How does an antibody hold a surface where positive and negative charges sit side by side, broken up by hydrophobic side chains and strand backbone? That is the problem posed by this site on a YabP/YqfC family sporulation protein from Bacillota. Every structure and binding effect here is a model's prediction, not an experimental finding.

The target: MQNEIRQSILTLENQSRLALTGVERVDSFSDREIRLTVGGKKARIEGSKLKVLSFSEGSGNFTASGNVDSIRFSQTVKGASHLFK

The starting antibody Fv: VH: EVQLQESGPSLVKPSQTLSLTCSVTGDSVDDNNYSWIRKFPGNKLEYMGYIGLFDRARYHPSLKSRISITRDTSKNQHYLQLSSVTTEDTATYYCANSMLRYWGEGTLVTVSA VL: DIVLTQSPATLSVTPGDSVSLSCRASQSIDDDLHWYQQKSHESPRLLIKYADTRLSGIPSRFSGSGSGTDFTLSINSVETEDFGMYFCQQDFEVISTFGGGTKLEIK

Folding the sequences together gives this model.
Amino acid sequence: MQNEIRQSILTLENQSRLALTGVERVDSFSDREIRLTVGGKKARIEGSKLKVLSFSEGSGNFTASGNVDSIRFSQTVKGASHLFK
Amino acid sequence: EVQLQESGPSLVKPSQTLSLTCSVTGDSVDDNNYSWIRKFPGNKLEYMGYIGLFDRARYHPSLKSRISITRDTSKNQHYLQLSSVTTEDTATYYCANSMLRYWGEGTLVTVSA
Amino acid sequence: DIVLTQSPATLSVTPGDSVSLSCRASQSIDDDLHWYQQKSHESPRLLIKYADTRLSGIPSRFSGSGSGTDFTLSINSVETEDFGMYFCQQDFEVISTFGGGTKLEIK
């Protein structure tokens, strides 16, 4: 069992160019919103004139351009319950 | 402003393939996810699937064996093909963009002998 | 599949009444719940995204609330133009699902 934790690094240049590592999937994209799965959590990028520039599924490297208004990460744990019985 | 318009046959015979086109204006089809949704008699909506980044499509599991969603960026269109149709596929078919913010007008497709 | 259960199936009201429409998810979906209105012979119209965020151009009498499994669409002082079907939709999973709808009709 090897290396289940993936480091994720976010770089934002001039609020107009975004790079994010550790991206597992691009869930949706448009000029107003991009949704990603990163480290088992959801990331939501909102803005205007957004455009996906690149995404490598093998490396998890993601880049986009546009006017970035917000970047939000979910704190919800996917799947399996933490229920104590 | 983004506008979507569905086109295709209104009547399809059982066992045939339903083919629909969604024409997009005001946006490029490779700058968004594009989805197909259908509404059955009785007001039930079903999300059929979408085409997204790198021409990757994802489909509702119940349709996976008979559905194909593709696009042609030179025509700014995306397409639905649904094979082996039955009368249970009779529905109004809509295309929509990401977040389902902009929808086409919808097209009624009747499957009947 | 994540099942969305909307209730009631039908609401009969007089213009001016205030109403609440319920959508319940079979598992937590965070705030990934969106509300649509569909009038007869029209396409669905997105009203509220992410449970509580009203889209530009949507009248302020519409509001949304909730997170996790229980969500509500409220219409304060229903107007005659508001009658029609209302659907909730989740996109917590890649393949989305819709609720069965609530019909808002004139009493």

Numbering runs sequentially along each chain. Binder residues carry VH or VL, and all others are the target's. The starting design is our first lead.

## Variant 1: VH 52 and 98

Good or bad for binding: VH G52A with S98Y?

Result: Bad, by prediction. VH Ala52 in CDR-H2 only grazes Phe29, as the glycine does. In CDR-H3, VH Tyr98 rests against Ser28, where the serine merely brushes Ser28 through Ser30. Added bulk may fit poorly here, but we cannot say which replacement is responsible.

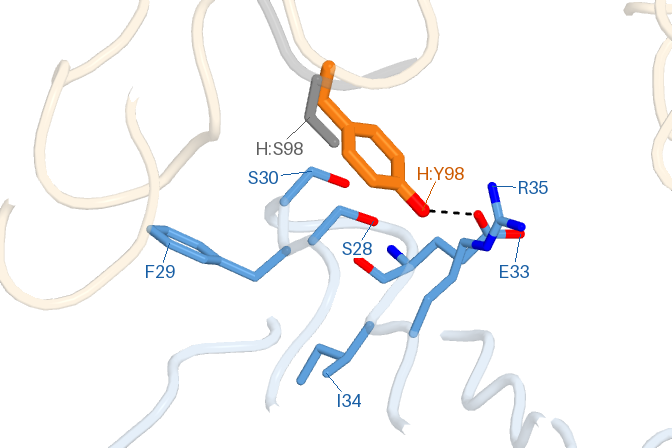
VH S98Y near Ser28, Phe29 and Ser30, with the old side chain gray, the new one orange and target residues blue. Only one of the repeated predictions is pictured each time, with dashes for its possible hydrogen bonds; some don't hold up in repeat predictions, and the text doesn't count them.

## Variant 2: VH 56, VL 30 and 32

Does VH R56H with VL D30R and D32A improve binding?

Result: No, predicted binding is far worse. In the lead, VH Arg56 pairs with Glu57, VL Asp32 pairs with Arg35, and VL Asp30 hydrogen-bonds to Ser74 and Thr76. The variant cannot be placed reliably, plausibly because two salt-bridging charges disappear and a third charge is reversed.

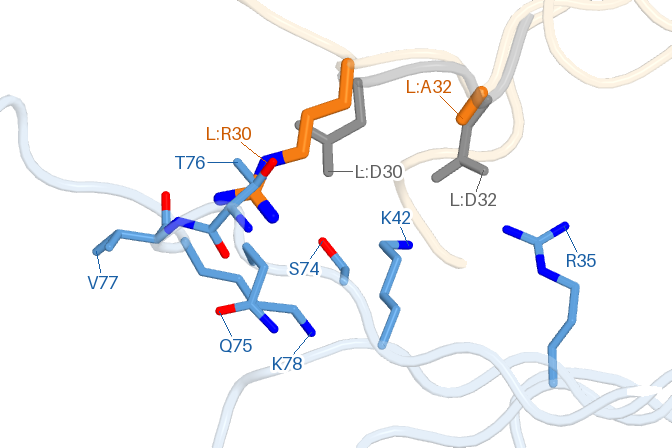
VL D30R and D32A near Arg35, Ser74 and Thr76, overlaid on the earlier design's pose.

## Variant 3: VH 33 and VL 91

Can you tell whether VH N33S with VL D91T affects binding?

Result: It doesn't appear to, in the model. VH Ser33 in CDR-H1 hydrogen-bonds to the backbone of Phe29, where the asparagine reaches that of Asp27. VL Thr91 gives up the salt bridge to Arg35 but still hydrogen-bonds to it. A new salt bridge from VL Lys49 to Glu46 may compensate.

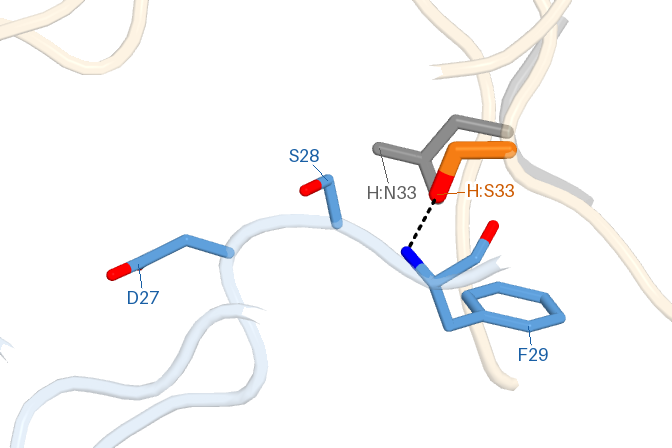
VH N33S beside Asp27, Ser28 and Phe29.

## Variant 4: VL 30, 31 and 50

Could VL D30E, D31E and Y50V cost the binder some grip?

Result: Yes, the predicted grip loosens greatly, and no dependable pose emerges. In the lead, VL Asp31 bridges Arg44 and Arg72, while VL Tyr50 hydrogen-bonds to Glu33 and lies against Arg44. Valine has neither ring nor hydroxyl, and the longer glutamates may misplace their charges.

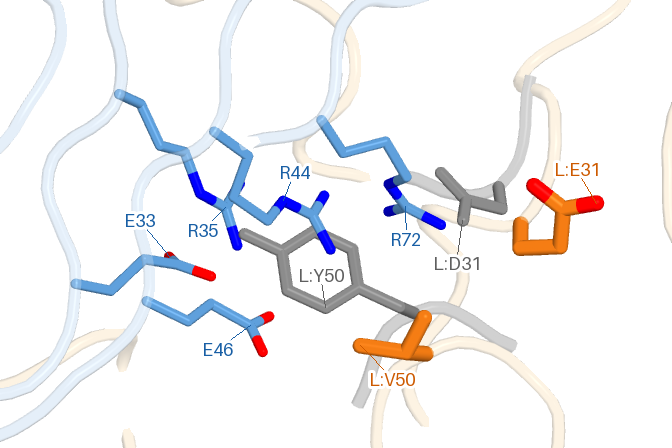
VL Y50V and D31E near Glu33, Arg44 and Arg72.

## Variant 5: VH 33 and VL 30

Good or bad for binding: VH N33V with VL D30I?

Result: Bad, the model says. VH Val33 keeps the main-chain bond to Phe29, but its side chain cannot hydrogen-bond to Asp27's backbone. VL Ile30 loses Ser74 and Thr76 and finds no lasting partner. Either loss of polarity could explain the decline.

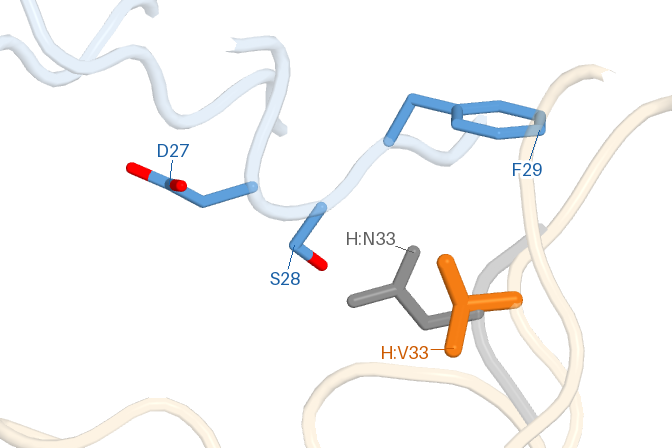
VH N33V next to Asp27, Ser28 and Phe29.

## Variant 6: VL 92 and 94

Does VL F92W with V94L improve binding?

Result: Yes, predicted binding improves, and both replacements enter the lead. In CDR-L3, VL Trp92 keeps the phenylalanine's packing and backbone hydrogen bond with Lys42. VL Leu94 extends valine's contact with Arg25 to Asp27, so the larger side chains probably cover more surface. VL Asp30 also trades its Ser74 bond for a salt bridge with Arg72.

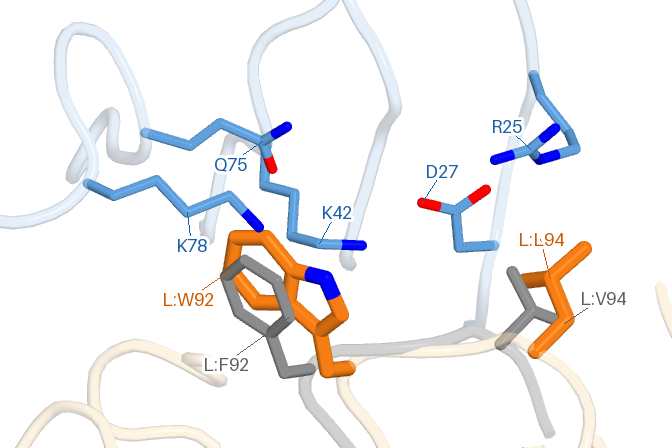
VL F92W and V94L with Arg25, Asp27 and Lys42.

## Variant 7: VH 31 and VL 30

Can you tell whether VH D31I with VL D30N affects binding?

Result: It seems to: predicted binding weakens sharply. VL Asn30, being neutral, loses the Arg72 salt bridge and only skims Ser74. VH Ile31 loses the aspartate's faint contact with Lys51 and puts a hydrophobic group beside polar Ser30 and Asp31, which may add to the cost.

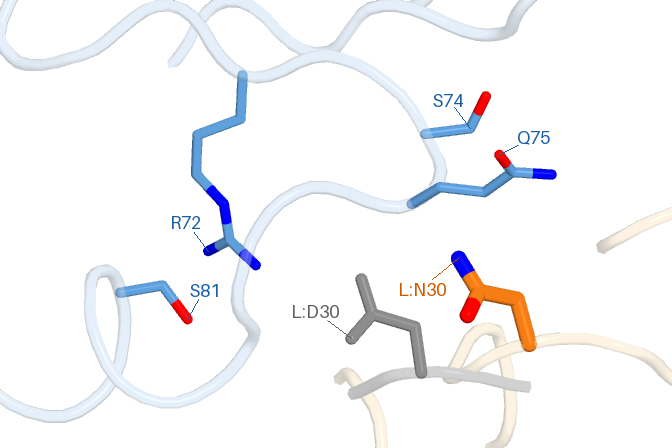
VL D30N near Arg72 and Ser74.

## Variant 8: VL 30 and 49

Could VL D30N with K49G cost the binder some grip?

Result: Yes, the modelled grip loosens. Arg72 loses its salt bridges to both VL 30 and VL Asp31, and glycine at framework position VL 49 abandons the one to Glu46. Two setbacks sharing VL D30N suggest that this charge matters, though neither isolates it.

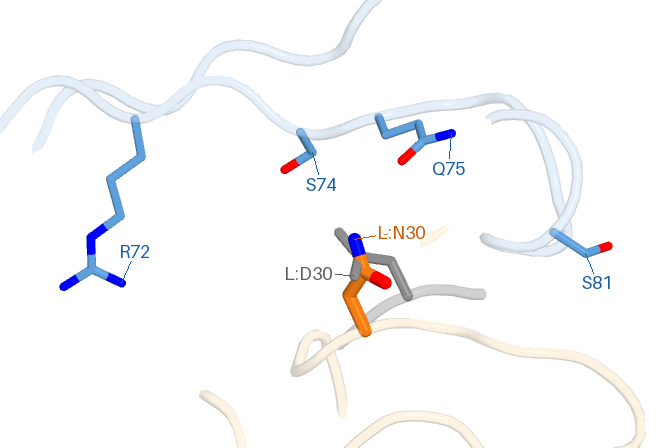
VL D30N beside Arg72, Ser74 and Gln75.

## Variant 9: VH 31 and 54, VL 55

Good or bad for binding: VH D31N and F54Y with VL L55E?

Result: Good, by prediction, and all three join the current lead. VH Tyr54 still lies against Phe55 and adds a hydrogen bond to its backbone, a plausible source of the gain. VH Asn31 touches the target lightly, as the aspartate does. VL Glu55 just reaches Arg32, where leucine has no stable contact, and VH Arg101 settles against Arg32 too.

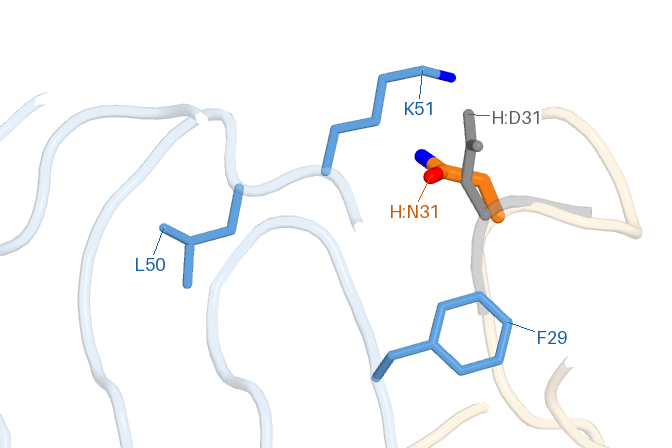
VH D31N near Phe29, Leu50 and Lys51.

## Variant 10: VH 31, 33 and 54

Does VH N31D with N33D and Y54F improve binding?

Result: No, computed binding is much worse, even though VH Asp31 forms a salt bridge with Lys51. VH Phe54 forfeits the hydrogen bond to Phe55. VH Asp33 bonds to the backbone of Phe29 instead of Asp27, and its charge may be unwelcome near that acidic residue.

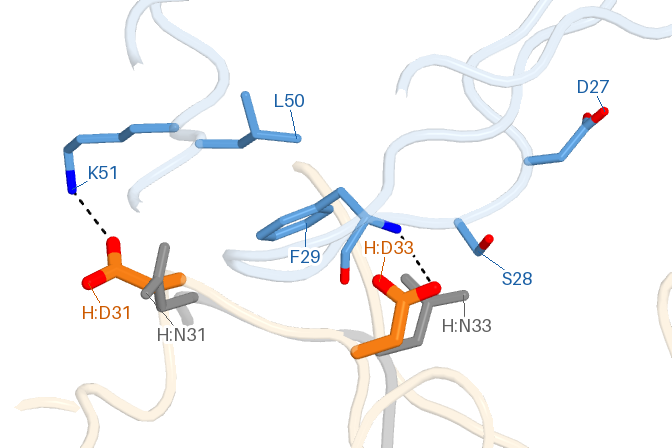
VH N33D and N31D with Asp27, Phe29 and Lys51.

## Variant 11: VH 33 and 34

Can you tell whether VH N33S with Y34W affects binding?

Result: It seems to: predicted binding improves, and this becomes the current lead. VH Ser33 again shifts a hydrogen bond to Phe29's backbone, and VH Tyr50 takes over Asp27's. VH Asn31 gains contact with Lys51 and VH Met99 with Ser28, though VL Asp32 lets go of Arg35. Neither tyrosine nor tryptophan at VH 34 steadily touches the target, so any effect there is presumably indirect.

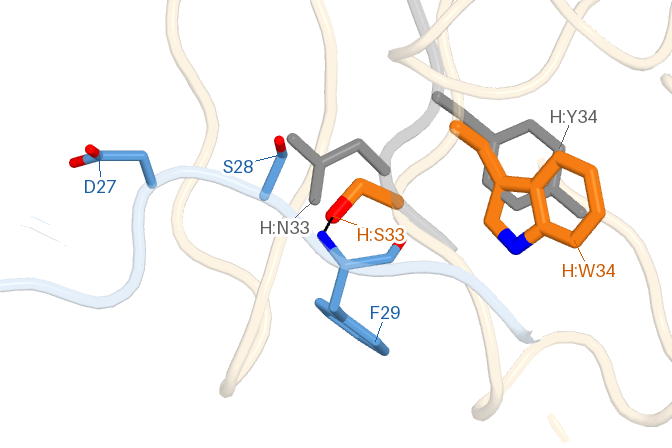
VH N33S and Y34W near Asp27, Ser28 and Phe29.

## Variant 12: VH 50 and 98

Could VH Y50H with S98N cost the binder some grip?

Result: Yes, the predicted grip loosens. The shorter VH His50 loses tyrosine's bond to Asp27's backbone. VH Asn98 gains a hydrogen bond to Ser28, but VH Met99 loses its hold on Ser28 and Phe29. A larger residue at VH 98 may be crowding its neighbor.

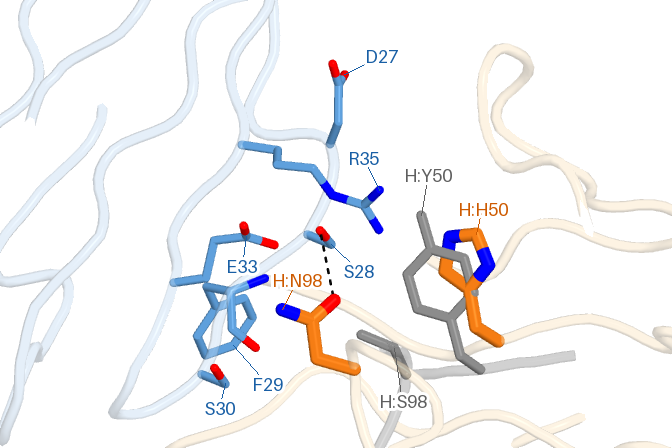
VH S98N and Y50H along Asp27, Ser28 and Phe29.

## Variant 13: VH 99 and 101

Good or bad for binding: VH M99L with R101E?

Result: Neither, in the model, so the lead stands. VH Leu99 keeps methionine's contacts with Glu33 and Arg35 but loses Ser28 and Phe29. VH Glu101 removes a like-charge pairing with Arg32 and hydrogen-bonds to Ser30, yet sits near acidic Asp31 and Glu33. One repulsion apparently replaces another.

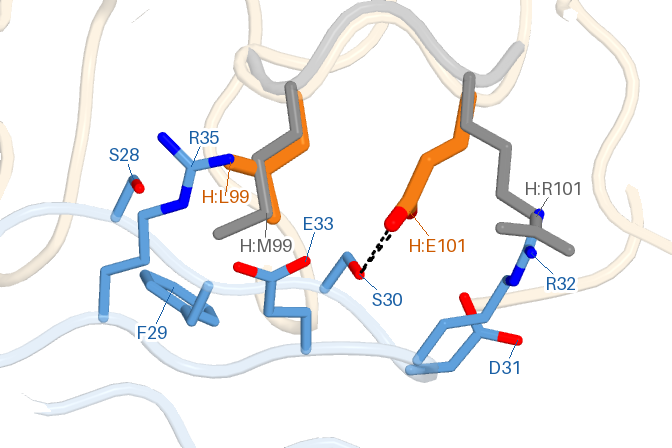
VH M99L and R101E around Asp31, Arg32 and Glu33.

## Variant 14: VH 33 and VL 91

Does VH S33W with VL D91G improve binding?

Result: No, predicted binding falls steeply. VH Trp33 adds packing against Asp27 but loses serine's side-chain hydrogen bond, and its bulk may be why VH Tyr50 releases Asp27. VL Gly91 surrenders the Arg35 salt bridge, although VL Asp32 picks one up.

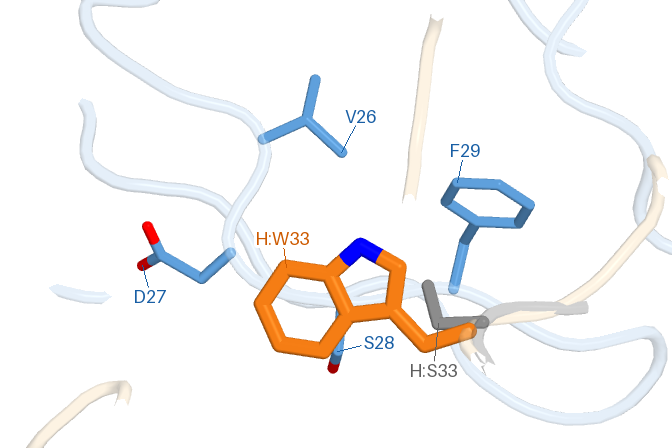
VH S33W against Asp27, Ser28 and Phe29.

## Variant 15: VH 32 and 58

Can you tell whether VH N32K with R58K affects binding?

Result: It seems to: modelled binding weakens greatly. VH Lys32 loses asparagine's hydrogen bond to Asp31 and forms no salt bridge in return. VH Lys58 withdraws a positive charge from beside Arg25, which ought to help. VH Asn31 and VH Met99 lose packing while VL gains contacts, so the contacts only partly explain so large a drop.

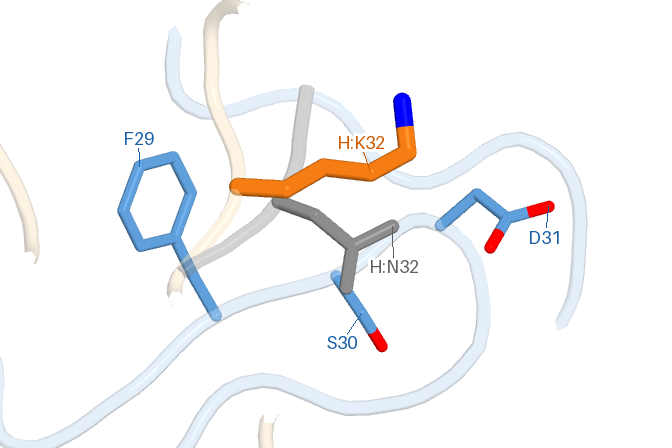
VH N32K beside Phe29, Ser30 and Asp31.

## What the target asks for

The best design is variant 11, predicted to bind far better than the start, with a confidently modelled interface. It carries VH D31N, N33S, Y34W and F54Y, and VL L55E, F92W and V94L.

Its sequence: VH: EVQLQESGPSLVKPSQTLSLTCSVTGDSVDNNSWSWIRKFPGNKLEYMGYIGLYDRARYHPSLKSRISITRDTSKNQHYLQLSSVTTEDTATYYCANSMLRYWGEGTLVTVSA VL: DIVLTQSPATLSVTPGDSVSLSCRASQSIDDDLHWYQQKSHESPRLLIKYADTRESGIPSRFSGSGSGTDFTLSINSVETEDFGMYFCQQDWELISTFGGGTKLEIK

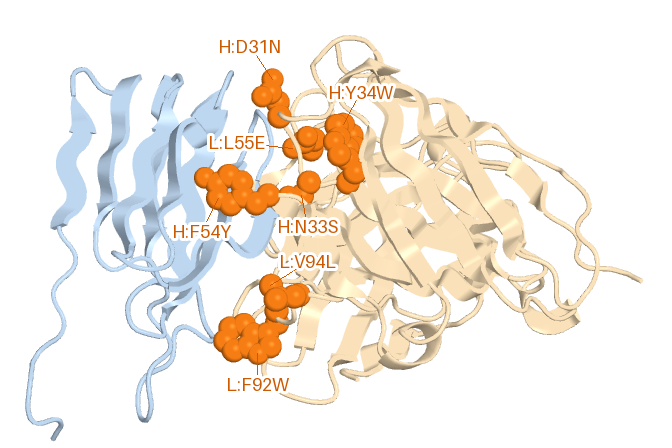
The whole final complex, with the target pale blue, the binder pale orange and side chains that differ from the start as orange spheres.

Because replacements come in groups, each position's role is an inference. Along Asp27 to Asp31, the predictions favor small, neutral, polar residues at VH 32, 33 and 98, with VH Ser33 bonded to Phe29's backbone. Tyrosines at VH 50 and 54 reach backbone too, while VH Leu53 covers the hydrophobic patch of Val26, Phe29, Val52 and Phe55.

Elsewhere they favor matched charges: VL Asp31, Asp32 and Asp91 facing Arg44, Lys42 and Arg35, with VL Lys49 at Glu46 and VH Arg56 at Glu57. VL Tyr50 supplies both ring and hydroxyl near Glu33, and larger hydrophobic side chains suit VL 92 and 94.

The predictions argue against replacing VL Asp30, enlarging VH 98, putting lysine at VH 32, or placing a hydrophobic or acidic side chain at VH 33.